# A nanobody against a bacterial plasmid stabilization protein

The site on this bacterial plasmid stabilization protein posed a problem of mixed chemistry. An aromatic loop adjoined strands on which hydrophobic and charged side chains lay close together, so a binder had to cover oily surface without burying unpaired charges. All structures and binding effects described here were computed, and none was measured.

Target sequence: MNIVLHKDFIKAYKKLRSAQREKFKERRNLFLENPFHPILHNHSLQGRFYGYRSINVAGDLRVIYKMISEDTCLFVTIDTHSNLYQ

Starting nanobody: QVQLVESGGALVQPGGSLRLSCAASGFSRRFSVLRWYRQAPGKEREWVAGMDLGNGRTSYEDSVKGRFTISRDDARNTVYLQMNSLKPEDTAVYYCNVVLEEEYWGQGTQVTVSS

Modelled complex:
Amino acid sequence: MNIVLHKDFIKAYKKLRSAQREKFKERRNLFLENPFHPILHNHSLQGRFYGYRSINVAGDLRVIYKMISEDTCLFVTIDTHSNLYQ
Amino acid sequence: QVQLVESGGALVQPGGSLRLSCAASGFSRRFSVLRWYRQAPGKEREWVAGMDLGNGRTSYEDSVKGRFTISRDDARNTVYLQMNSLKPEDTAVYYCNVVLEEEYWGQGTQVTVSS
């Protein structure tokens, strides 16, 4: 499994607090090992994010992603649930 | 190369019907989702409906659910948006969109619902 980072993800990632970035790295590593590990709550999205999936990082913080090939996914953004659905 | 071309936009009366087409080629369908968006004058572009081209599943924005239906003809690489019971609020430029490594947009087709 390969991860590609969208420019929007990179921008959002730089705004995170240090603790949030460390938690992301932990959950990214878990995702690479088992994308459907229960703690990730990996699920498909609706509405303006139709065609994307979500995984949980910490608290309300989510990564939005999609598969772009058999073995590659694109991380599109990272933000709180409330900001994503405002 | 990804190509998205919308067509079928027209002037229709309230309560009328219209079918939009999106000719969509140059990408793998298995990992693609085709979406319909619309943008009314002075408003932000809003999602209307989408189809997972890998499995055929569809989803609709609440305000169009039951009135709009997305379908496809894989032999012609075309996705359709059937719009029934049209209202003045449906007046917008309609865009089809595909998300791959980047988002790709068509140029849009104008739908006008007016007496």

Numbering is sequential along each chain and follows no antibody scheme. Each design was made from, and compared with, the best so far, called the template.

## CDR1 and CDR3 along the target's strands

V99G was predicted to reduce affinity relative to the starting template. In CDR3, V99 had rested against target Y52 and made a backbone hydrogen bond to target K66. With glycine, no reliable pose emerged, perhaps because this arrangement needed valine's packing or its stiffer backbone.

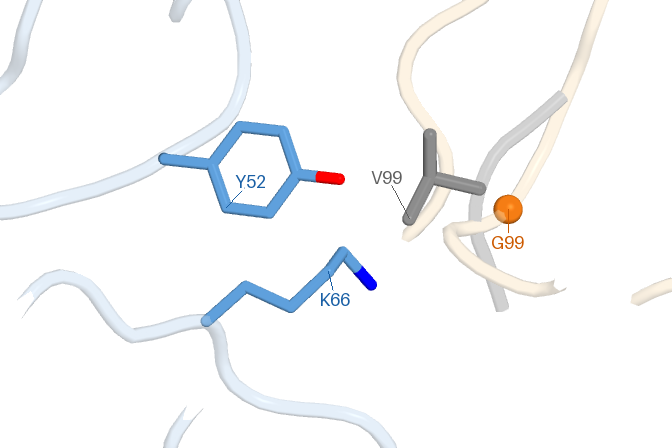
V99G on the template's pose, with the old side chain gray, the new residue orange, and target Y52 and K66 blue. Each close-up shows one of several predicted models, with close polar atoms joined by dashes; the text follows the consensus of the predictions, so the two can differ.

F31L+V33L+E102Y was classed by the prediction as affinity-reducing. In CDR1, F31 had covered target M67 through E70, and V33 had met target Y50 and G51. E102 in CDR3 had only grazed target H6. Both leucines kept hydrophobic character while changing shape, but without a dependable pose no single cause could be assigned.

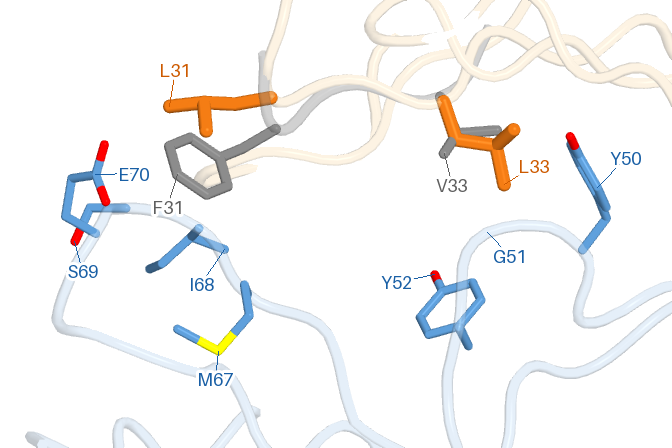
F31L and V33L on the template's pose, beside target Y50–Y52 and M67–E70.

With R29L+F31Y+V99F, binding was expected to decrease. Binder R29 had lacked a steady partner, whereas the other replacements enlarged residues already touching the target. Crowding was plausible, although the complex could not be modelled with confidence.

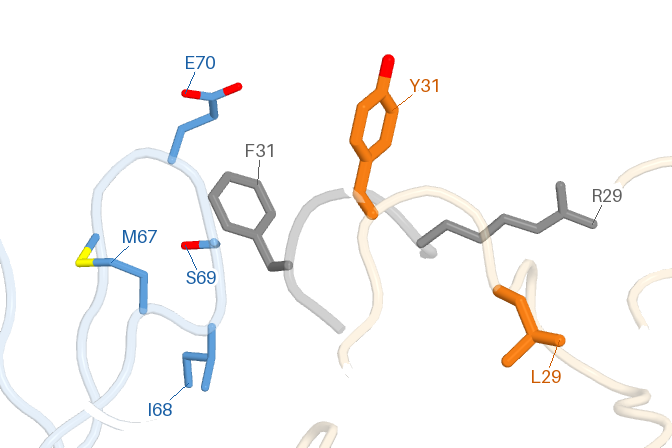
F31Y and R29L on the template's pose, with target M67–E70.

According to the prediction, E101I made the binder no better or worse at holding the target. Glutamate and isoleucine both leaned on target I68, suggesting that extra hydrophobicity offered little there. The template kept E101.

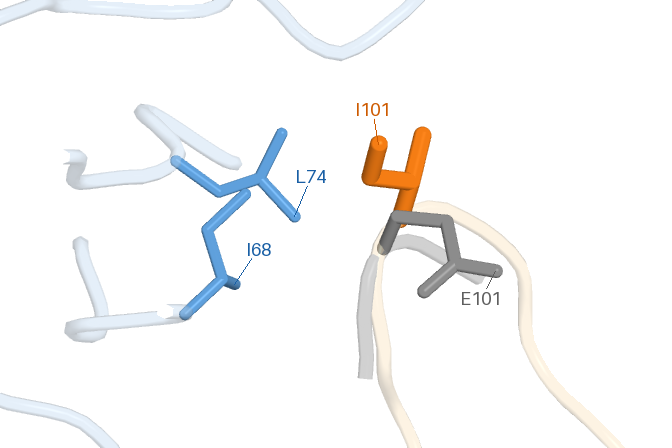
E101I beside target I68 and L74.

All told, F31H+E102R+E103D was computed to bind more weakly. Histidine put a smaller, more polar ring where F31 had met the strand, while the CDR3 replacements altered residues with little or no target contact. The pose was too uncertain to separate their effects.

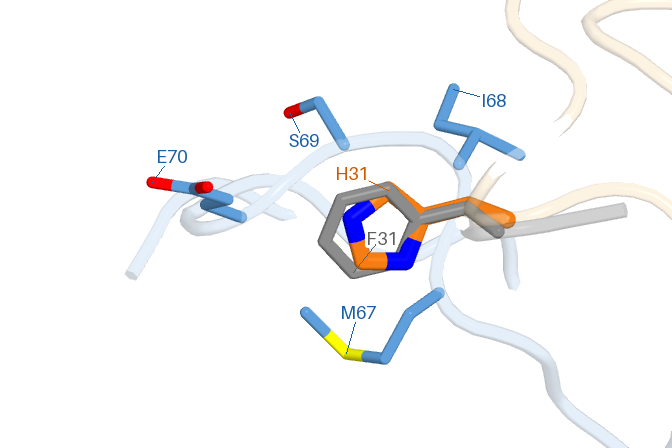
F31H beside target M67–E70.

Modelling suggested that, upon R30K+F31S+L100K, the binder lost affinity. R30 had formed a salt bridge with target E70, and L100 had brushed target I68 and L74. Removing the F31 ring or bringing a charge near those hydrophobic residues could have been costly, but no trustworthy pose was available to tell.

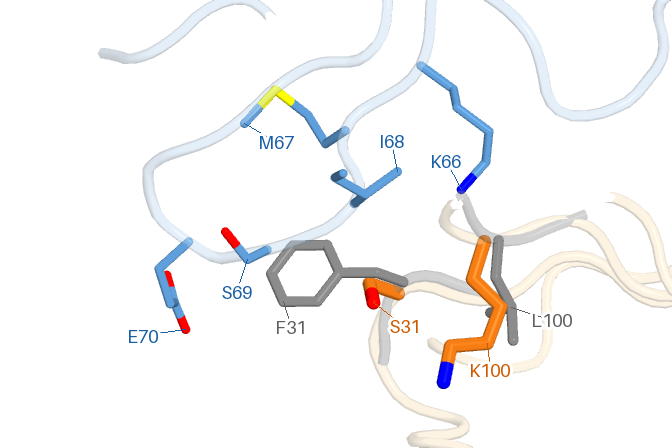
F31S and L100K on the template's pose, beside target K66–E70.

## CDR2, CDR3 and the aromatic loop

D52E+L100F was predicted to enhance affinity and became the template. In CDR2, the longer E52 settled against target Y50, which aspartate had scarcely reached. F100 lay against target I68 and made a backbone hydrogen bond to K66 as V99 lost its own. Binder R35 and Y37 also gained hydrogen bonds to the backbones of target Y50 and R48, respectively. Better filling of the interface probably helped, though neither replacement was tested alone.

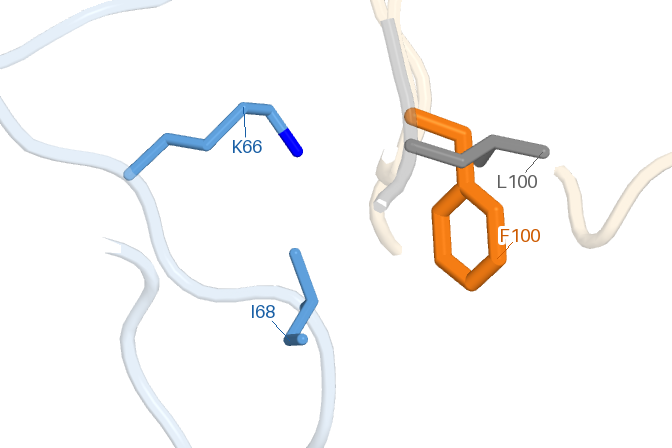
L100F beside target K66 and I68.

The prediction placed S59T+F100G in the affinity-reducing class. In CDR2, T59 still touched target Y50 but lacked serine's hydrogen bond to target Q46. G100 only skimmed target K66 and I68, and binder E52 lost its packing against Y50. Either replacement could have loosened the interface.

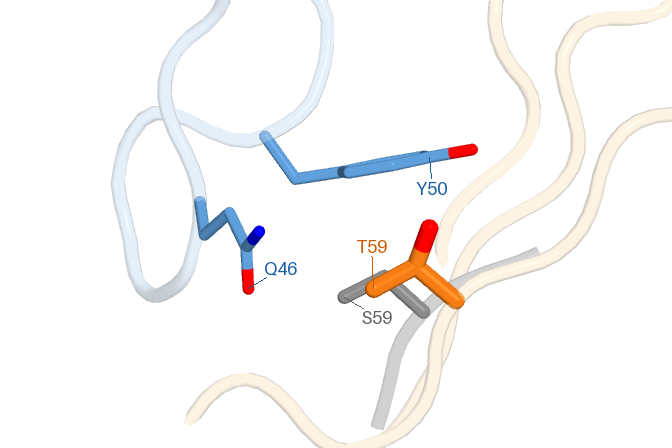
S59T beside target Q46 and Y50.

Once E101R was introduced, binding was expected to increase, and arginine was carried forward. Both side chains lay against target I68, so the contacts did not explain the gain. Since isoleucine had made no difference, positive charge or greater reach may have mattered more than removal of the acid.

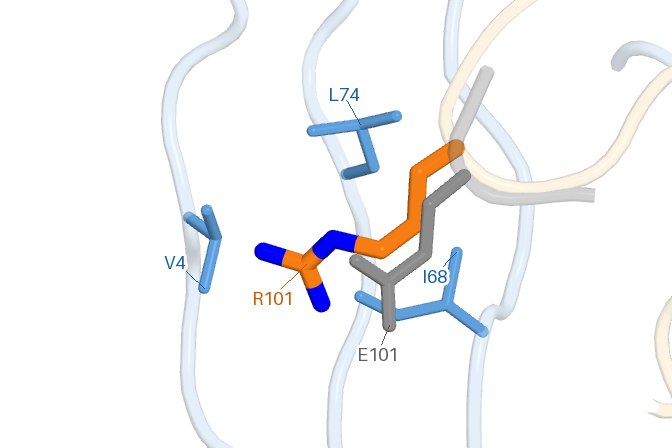
E101R beside target V4, I68 and L74.

By the prediction, E52D+V99G+E102T made the binder far better at holding the target, and all three entered the template. The pose shifted. The restored D52 formed a salt bridge with target K66, while T102 left target H6 for backbone and side-chain hydrogen bonds with target D8. G99 hardly touched target Y52.

CDR1 changed partners too. R30 gave up its salt bridge to target E70, gained contact with I68, and took over the backbone bond to K66 from F31, which exchanged target M67 for L74. V99G, unfavorable alone in the starting design, may have made room for the shift in this new setting, but the gain belonged to the combination.

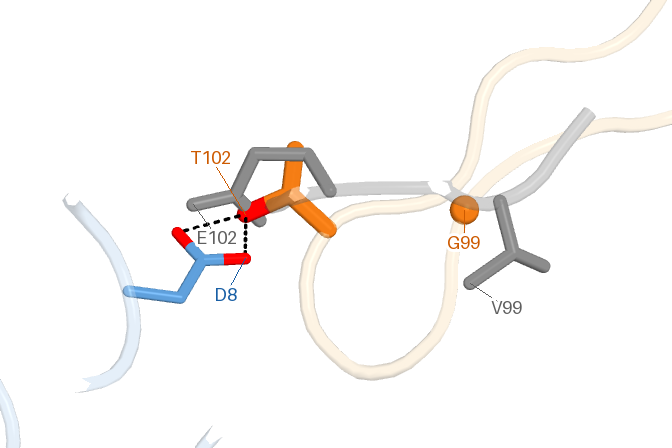
E102T and V99G with target D8, the old binder overlaid on the new pose.

## CDR1 beside target I68

On balance, R30M was computed to bind no differently, and the template kept arginine. Methionine preserved the backbone hydrogen bond to target K66 and the packing against I68. Arginine's additional hydrogen bond to the I68 backbone therefore seemed dispensable.

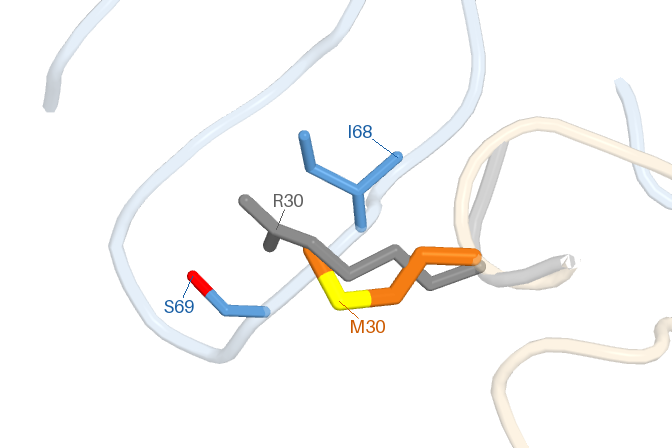
R30M beside target I68 and S69.

Modelling indicated that the binder retained its affinity upon R30P, which was not adopted. Proline lost contact with target I68 but kept the backbone bond to K66, while binder F31 gained contact with target V4. Proline lacks an amide hydrogen, but its carbonyl can still accept a bond, so position 30 apparently contributed mainly through its backbone.

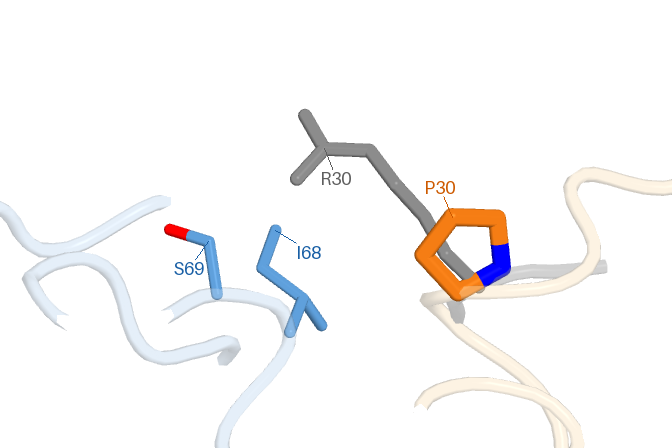
R30P beside target I68 and S69.

F31Y was predicted to preserve affinity, leaving the template unchanged. Both rings sat against target I68 and L74, and the added hydroxyl appeared neither to help nor to obstruct.

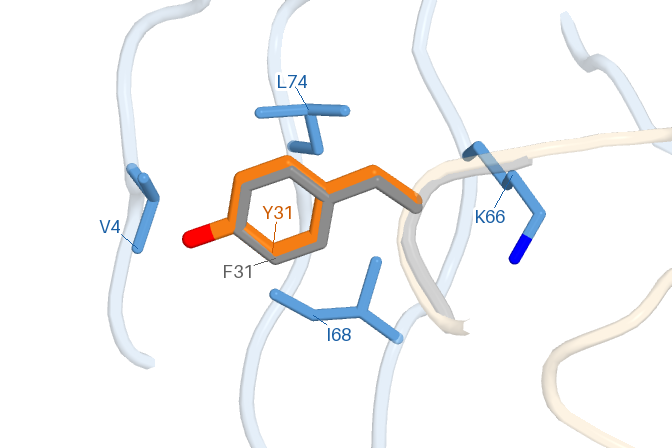
F31Y among target V4, K66, I68 and L74.

## Around target R48, Y50 and D79

S59D+G99I was classed as strongly affinity-reducing in the prediction, and gave no credible pose. S59 had rested on target Y50, and G99 had lain just within reach of target Y52. A charge beside the first ring could have been costly to desolvate, and a branched side chain near the second might not have fitted the shifted pose.

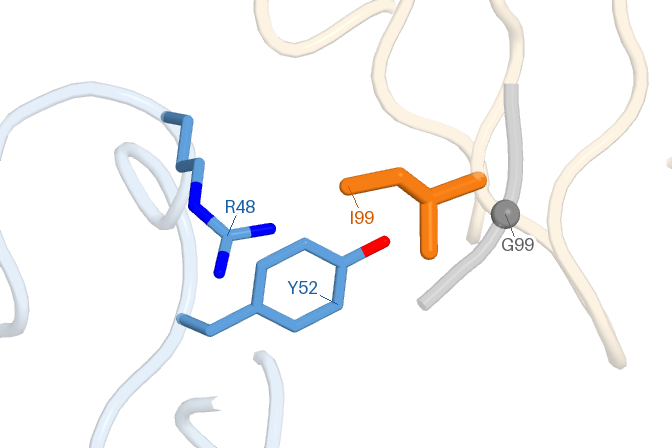
G99I on the template's pose, with target R48 and Y52.

With G50I+R101P, binding was expected to fall sharply. In CDR2, I50 packed against target R48 and Y50, where glycine had made little contact. P101 touched target D8 and T77 but lost the salt bridge that R101 now made with target D79. Binder R30, V33 and F100 also lost contact with target I68, G51 and T77, respectively. The missing charge pair, proline's rigidity or wedging by isoleucine could each have contributed.

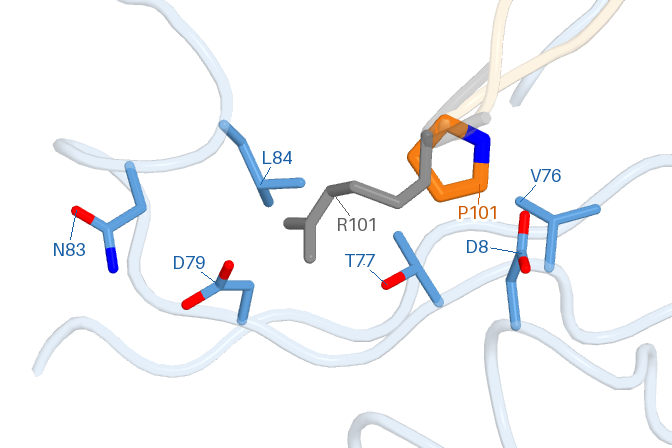
R101P near target D8, V76, T77 and D79.

According to the prediction, S32R+R35N made the binder far worse at holding the target. In CDR1, S32 had lightly touched target K66, while R35 had lain along target R48 and hydrogen-bonded to its backbone. No convincing pose remained. Arginine near K66 might have caused crowding or repulsion, and asparagine was perhaps too short to stand in for R35.

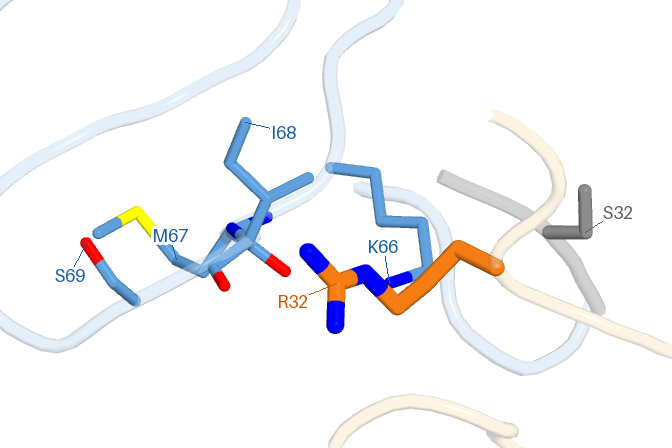
S32R on the template's pose, beside target K66–S69.

## The whole interface

The best design came from the E52D+V99G+E102T step and was predicted to bind far better than the start. Because position 52 had returned to aspartate, its net replacements were V99G+L100F+E101R+E102T.

Final nanobody: QVQLVESGGALVQPGGSLRLSCAASGFSRRFSVLRWYRQAPGKEREWVAGMDLGNGRTSYEDSVKGRFTISRDDARNTVYLQMNSLKPEDTAVYYCNVGFRTEYWGQGTQVTVSS

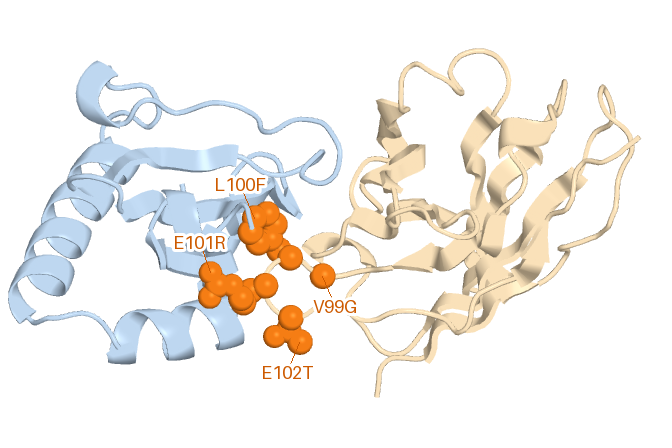
The final complex, with the target pale blue, the binder pale orange, and side chains that differ from the start as orange spheres.

The predictions favored a hydrophobic anchor flanked by matched polar groups. The binder's aromatic F100 lay among target F49, Y52, I64, V76 and T77. Around it, a short acid at binder position 52 paired with target K66, arginine at 101 paired with target D79, and threonine at 102 hydrogen-bonded to target D8. Binder V33, the long R35, the framework aromatic W47 and the small S59 covered the target's loop from G47 to Y52. Position 31 accepted phenylalanine or tyrosine, and position 30 tolerated varied side chains while its backbone bond persisted.

In the final pose, the predictions favored keeping binder positions 32, 50 and 99 small. They also argued against removing the rings at 31 and 100, shortening R35, or placing an acid at 59 or proline at 101. These cautions came from combined replacements, so each remained an inference.